# A nanobody against putative head decoration protein D

## The starting interface

The starting design is a nanobody, numbered sequentially along its chain, set against putative head decoration protein D from a prokaryotic dsDNA virus.

Target: MPVTAFEPKRLSDLLKFTEEDALDKGYILDFVTVNESAATDYEIGMLVGQVTANSKYKISDPNATDGSEDIAFVVLENISVPATTDTQVKVLVRGKATVADDALVLGDHTLADATAALNAMNPPVLVDEQV

Starting nanobody: QVQLVESGGGLVQAGGSLRLSCTASGRTFSIFDMAWFRQAPGKEREFLATVSWDTGGTYYMDSVKGRFTISRDKGKNTVYLQMDSLKPEDTAVYYCTAEVLFPRPEEYWGQGTQVTVSS

All structures and outcomes here are model predictions, and none comes from an experiment.

The nanobody's CDR1 sets F32 against target L11, L29 and L76. CDR2 runs along target N78 to S80 and reaches target K90, while CDR3 covers target R10 to F17. Framework residues meet target E7 and P8.

Each round alters the working design, the best so far, and changes are kept only where stated. Residues belong to the nanobody unless marked as the target's.

## The charged contacts of CDR2

Round 1. Y59 lies against target D41 and N78. Does Y59R strengthen, weaken or preserve predicted binding?

Result: It roughly preserves it. Arginine keeps both neighbors, reaches target I79 and forms a salt bridge with target D41, while R104 loses target F17. The exposed ion pair may be worth little more than the ring it replaces.

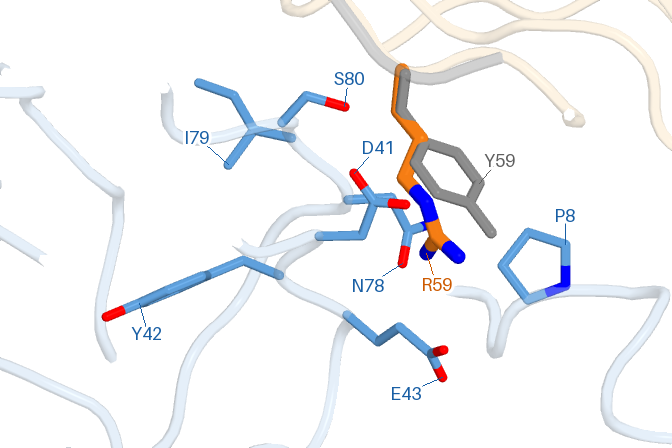
Y59R near target D41, N78 and I79, with the old side chain gray, the new one orange and target residues blue. Only one of the repeated predictions is pictured each time, with dashes for its possible hydrogen bonds; the text follows the consensus of the predictions, so the two can differ.

Round 2. D54 touches target F31 and forms a salt bridge with target K90. Is binding lost with D54Y?

Result: Yes, predicted binding declines sharply, and the model cannot place the nanobody reliably. Tyrosine removes the charge and adds bulk, and either could be responsible.

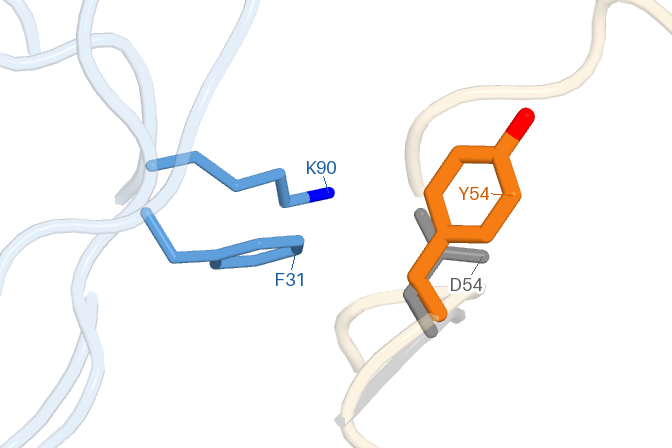
D54Y beside target F31 and K90.

## Position 104 in CDR3 and position 52 in CDR2

Round 3. R104 rests on target F17. Would R104Y strengthen the grip?

Result: Yes, binding is predicted to strengthen, and R104Y joins the working design. Tyrosine touches target F17 and T18. A ring plausibly suits the neighboring phenylalanine better than a flexible, charged chain does.

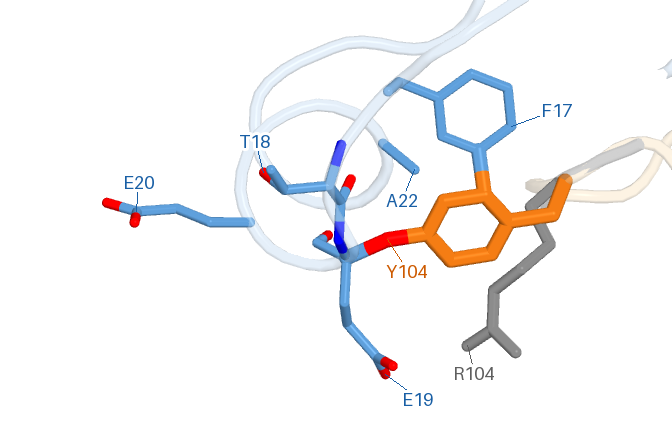
R104Y near target F17 and T18.

Round 4. S52 hydrogen-bonds to target E77, and Y104 contacts target F17 and T18. How does S52H/Y104H rate?

Result: Very harmful, most likely, with no dependable binding geometry. Histidine may crowd the serine's site or cover target F17 poorly, but the two effects cannot be separated.

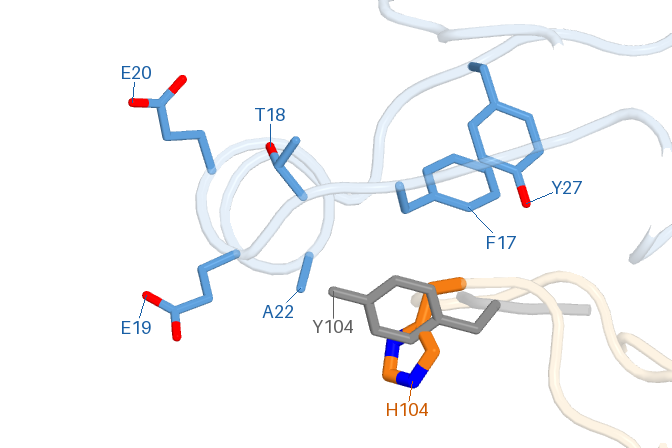
Y104H near target F17 and T18.

## CDR2 along the target strand

Round 5. G57 grazes target I79, and Y59 now contacts target P8, D41 and N78. What is the best estimate for G57F/Y59V?

Result: Binding weakens greatly, by this estimate, and the placement becomes uncertain. A ring at 57 might disturb the adjacent backbone pairing of T58 with target S80, while valine offers less surface at 59.

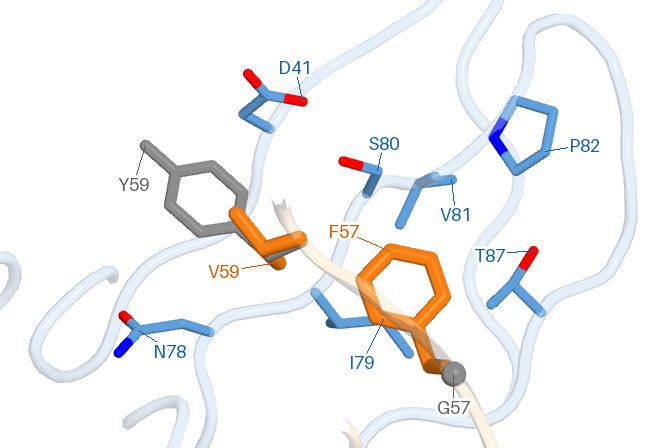
G57F/Y59V laid onto the earlier design's pose, near target D41, N78 and I79.

Round 6. G57 sits by target I79, and P105 in CDR3 nestles against target L11, S12 and L15. Does G57L/P105L cost binding?

Result: Yes, the predicted loss is large, and no convincing complex emerges. Glycine permits unusual backbone angles and proline restricts them, so both loops may change shape.

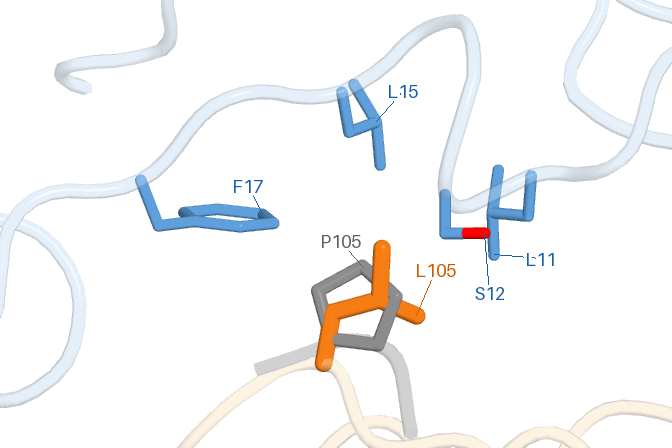
P105L beside target L11, S12 and L15.

Round 7. G57 again borders target I79, and Y59 meets target P8, D41 and N78. Would G57D/Y59D tighten the hold?

Result: No, the modelled grip is far weaker, with no settled arrangement. Aspartate at 59 could repel target D41, although the missing glycine may also matter.

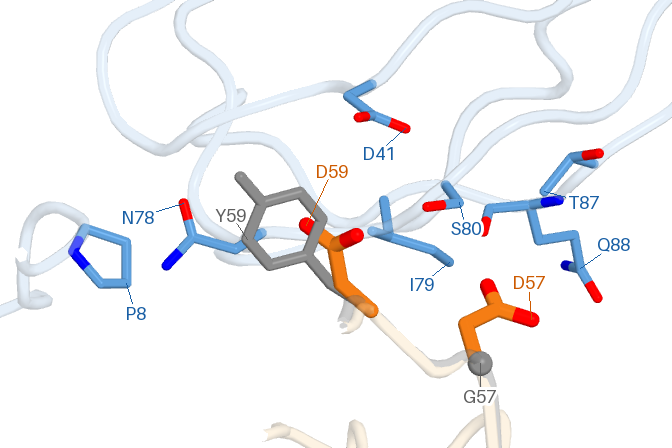
G57D/Y59D laid onto the earlier design's pose, near target D41, N78 and I79.

Round 8. D54 pairs with target K90, and Y59 lies on target P8, D41 and N78. How should D54N/Y59R be rated?

Result: Strongly harmful, by prediction. N54 only brushes target K90. R59 contacts target F6 and N78 and pairs with target E43, while R45 loses its bridge to target E7. Y59R was tolerated in the starting design, so suspicion falls on the lost charge at 54, especially as asparagine is about the size of aspartate.

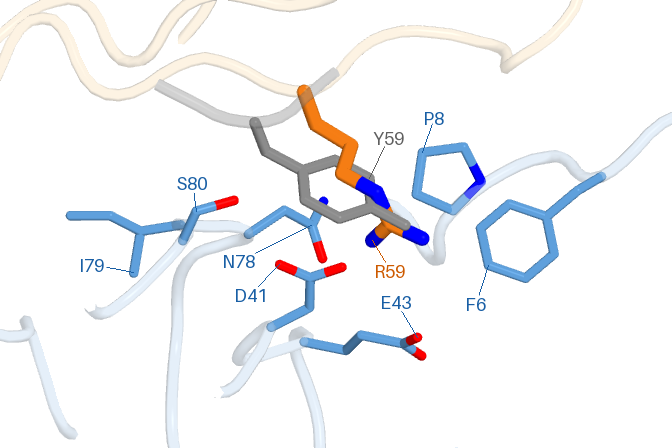
Y59R near target F6, E43 and N78.

## The CDR3 loop and its neighbors

Round 9. P103 skims target Y27, and P105 contacts target L11, S12 and L15. Does P103R/P105T strengthen, weaken or preserve binding?

Result: It weakens it, by this estimate. R103 makes backbone hydrogen bonds with target T18 and touches target D21, and T105 keeps the proline's neighbors. These contacts do not explain the decline. Removing two prolines may loosen the loop.

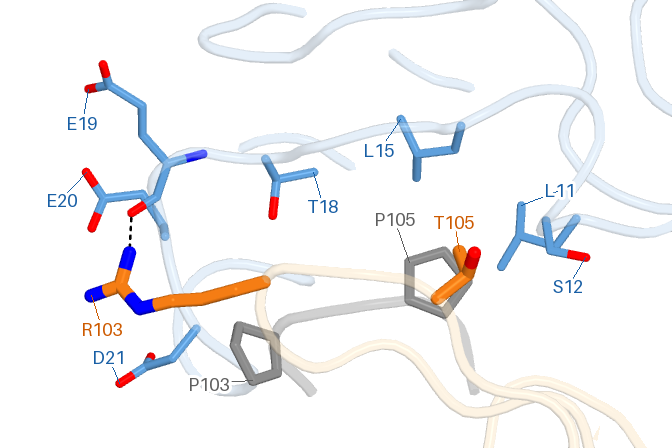
P103R/P105T near target L11, L15, T18 and D21.

Round 10. F32 touches target L11, L29, L76 and K90, and Y104 touches target F17 and T18. Is binding lost with F32Y/Y104P?

Result: No, it is predicted to be about preserved. Y32 hydrogen-bonds to the backbone of target L76 but leaves target L29. P104 only grazes target L15 and K16, and Y59 gains a hydrogen bond to target E43. Gains and losses may cancel.

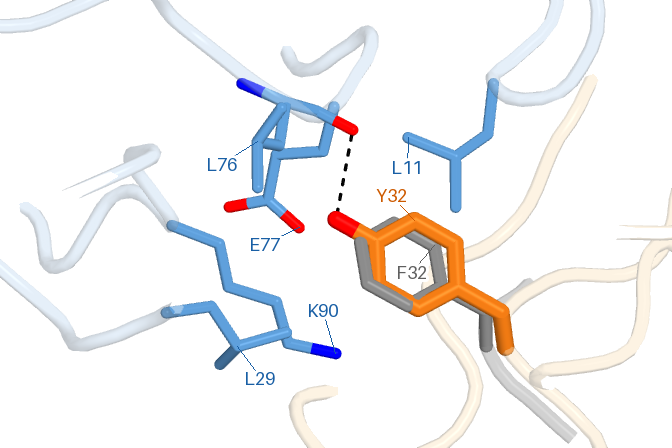
F32Y among target L11, L29, L76 and K90.

Round 11. G57 lightly touches target I79, and E107 forms a salt bridge with target R10. Would G57F/E107A strengthen the grip?

Result: No, the computed grip weakens drastically, leaving the nanobody's position unclear. Losing the salt bridge could contribute. Every variant replacing G57 has fared this badly, though always with a second change.

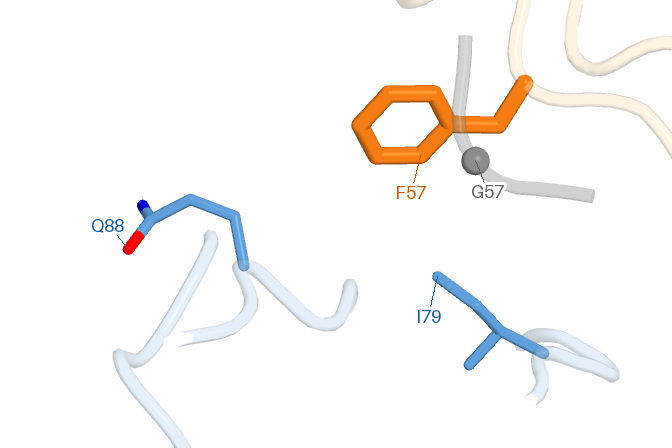
G57F near target I79 and Q88.

Round 12. P105 sits against target L11, S12 and L15. How does P105L rate on its own?

Result: Harmful, most likely. Leucine keeps target L11 and S12 but misses target L15, and Y104 loses target F17. Proline probably holds this turn in shape. The drop is smaller than in round 6, suggesting that G57L added damage there.

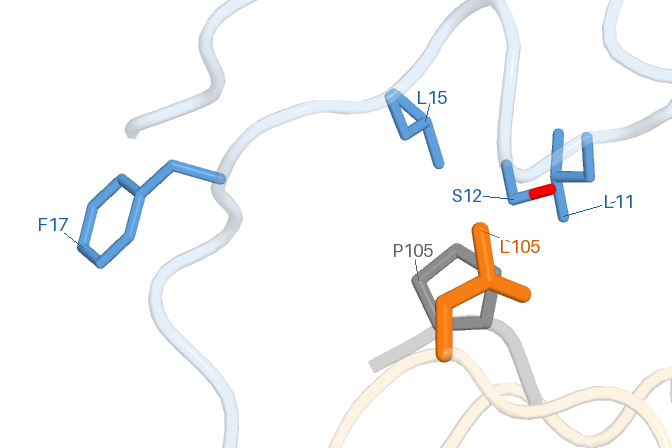
P105L near target L11, S12, L15 and F17.

Round 13. F102 has no consistent target contact in the working design, and P103 just reaches target Y27. What is the best estimate for F102Y/P103Y?

Result: Binding strengthens, by this estimate, and both changes are kept. The backbone of Y102 hydrogen-bonds to target Y27, and Y103 lies against target A22, D24 and K25. The broader coverage may explain the gain, though neither change is tested alone.

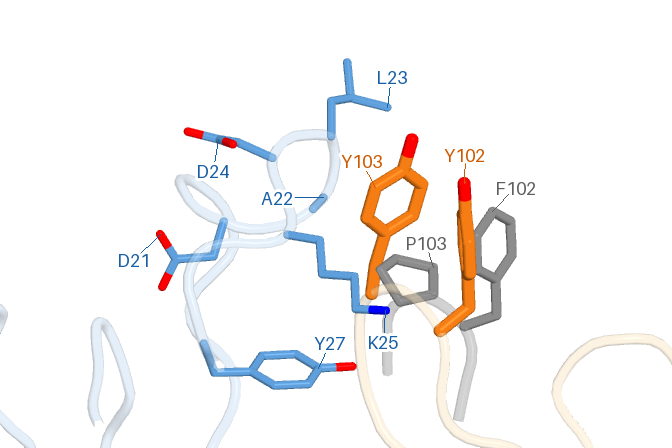
F102Y/P103Y near target A22, D24, K25 and Y27.

## CDR1 and the surrounding rings

Round 14. D33 makes no lasting target contact, and Y59 touches target P8, D41, N78 and I79. Is binding lost with D33S/Y59F?

Result: No, a gain is predicted, and both changes enter the working design. S33 also stays clear of the target, and F59 keeps those neighbors except target P8. The contacts do not explain the gain. Shedding a charge or a hydroxyl might lower the cost of displacing water.

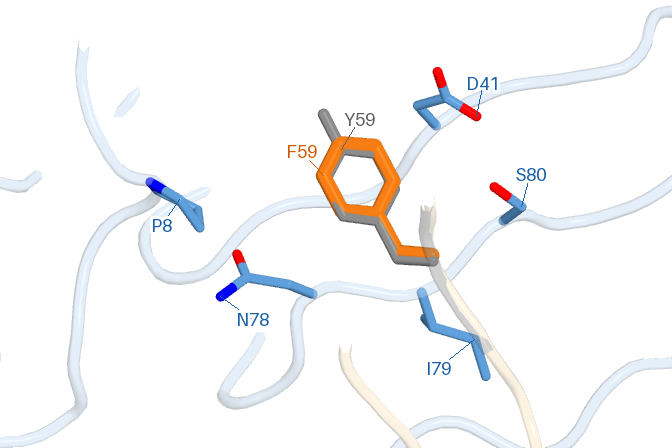
Y59F near target P8, D41, N78 and I79.

Round 15. F32 contacts target L11, L76, E77 and K90, and Y102 bonds through its backbone to target Y27. Would F32Y/Y102K strengthen the grip?

Result: No, the predicted grip weakens. Y32 again adds a hydrogen bond to the backbone of target L76, but K102 makes no stable contact and L101 loses target L15. F32Y appeared in a neutral pair earlier, so lysine is the likelier cause, though it is not isolated.

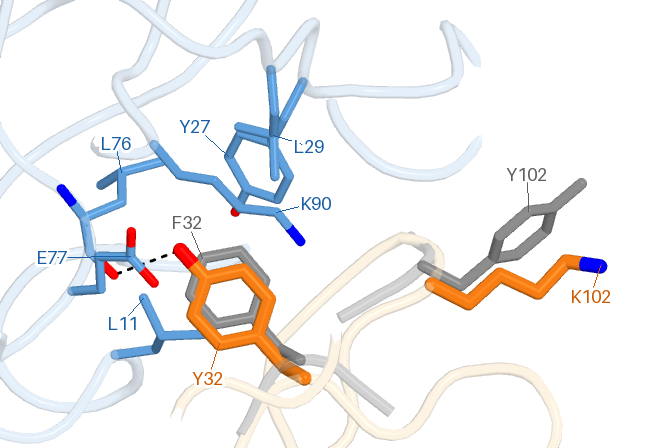
F32Y/Y102K near target L11, Y27 and L76.

## What the target wants

The best design is that of round 14, carrying D33S/Y59F/F102Y/P103Y/R104Y. It is predicted to bind far better than the start, with moderate confidence in the modelled interface.

Final nanobody: QVQLVESGGGLVQAGGSLRLSCTASGRTFSIFSMAWFRQAPGKEREFLATVSWDTGGTFYMDSVKGRFTISRDKGKNTVYLQMDSLKPEDTAVYYCTAEVLYYYPEEYWGQGTQVTVSS

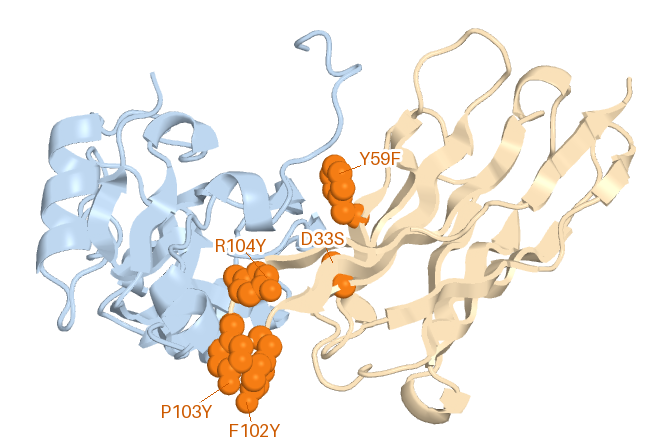
The final complex, with the target pale blue, the nanobody pale orange and side chains that differ from the start as orange spheres.

The predictions favor a nonpolar center, with F32, L101 and P105 around target L11. Beside it they favor tyrosines at 102 to 104, covering target F17, A22, K25 and Y27. Position 59 suits a ring against target D41, N78 and I79, although arginine alone is tolerated.

The favored designs also keep their polar anchors: D54 with target K90, E107 with target R10, R45 with target E7, S52 with target E77, and the backbones of T58 and target S80.

The predictions argue against removing the acid at 54 or the proline at 105. Paired changes also caution against replacing G57, enlarging S52, dropping the charge at 107, or placing aspartate at 59 or lysine at 102. An added hydrogen bond or salt bridge does not by itself ensure better predicted binding.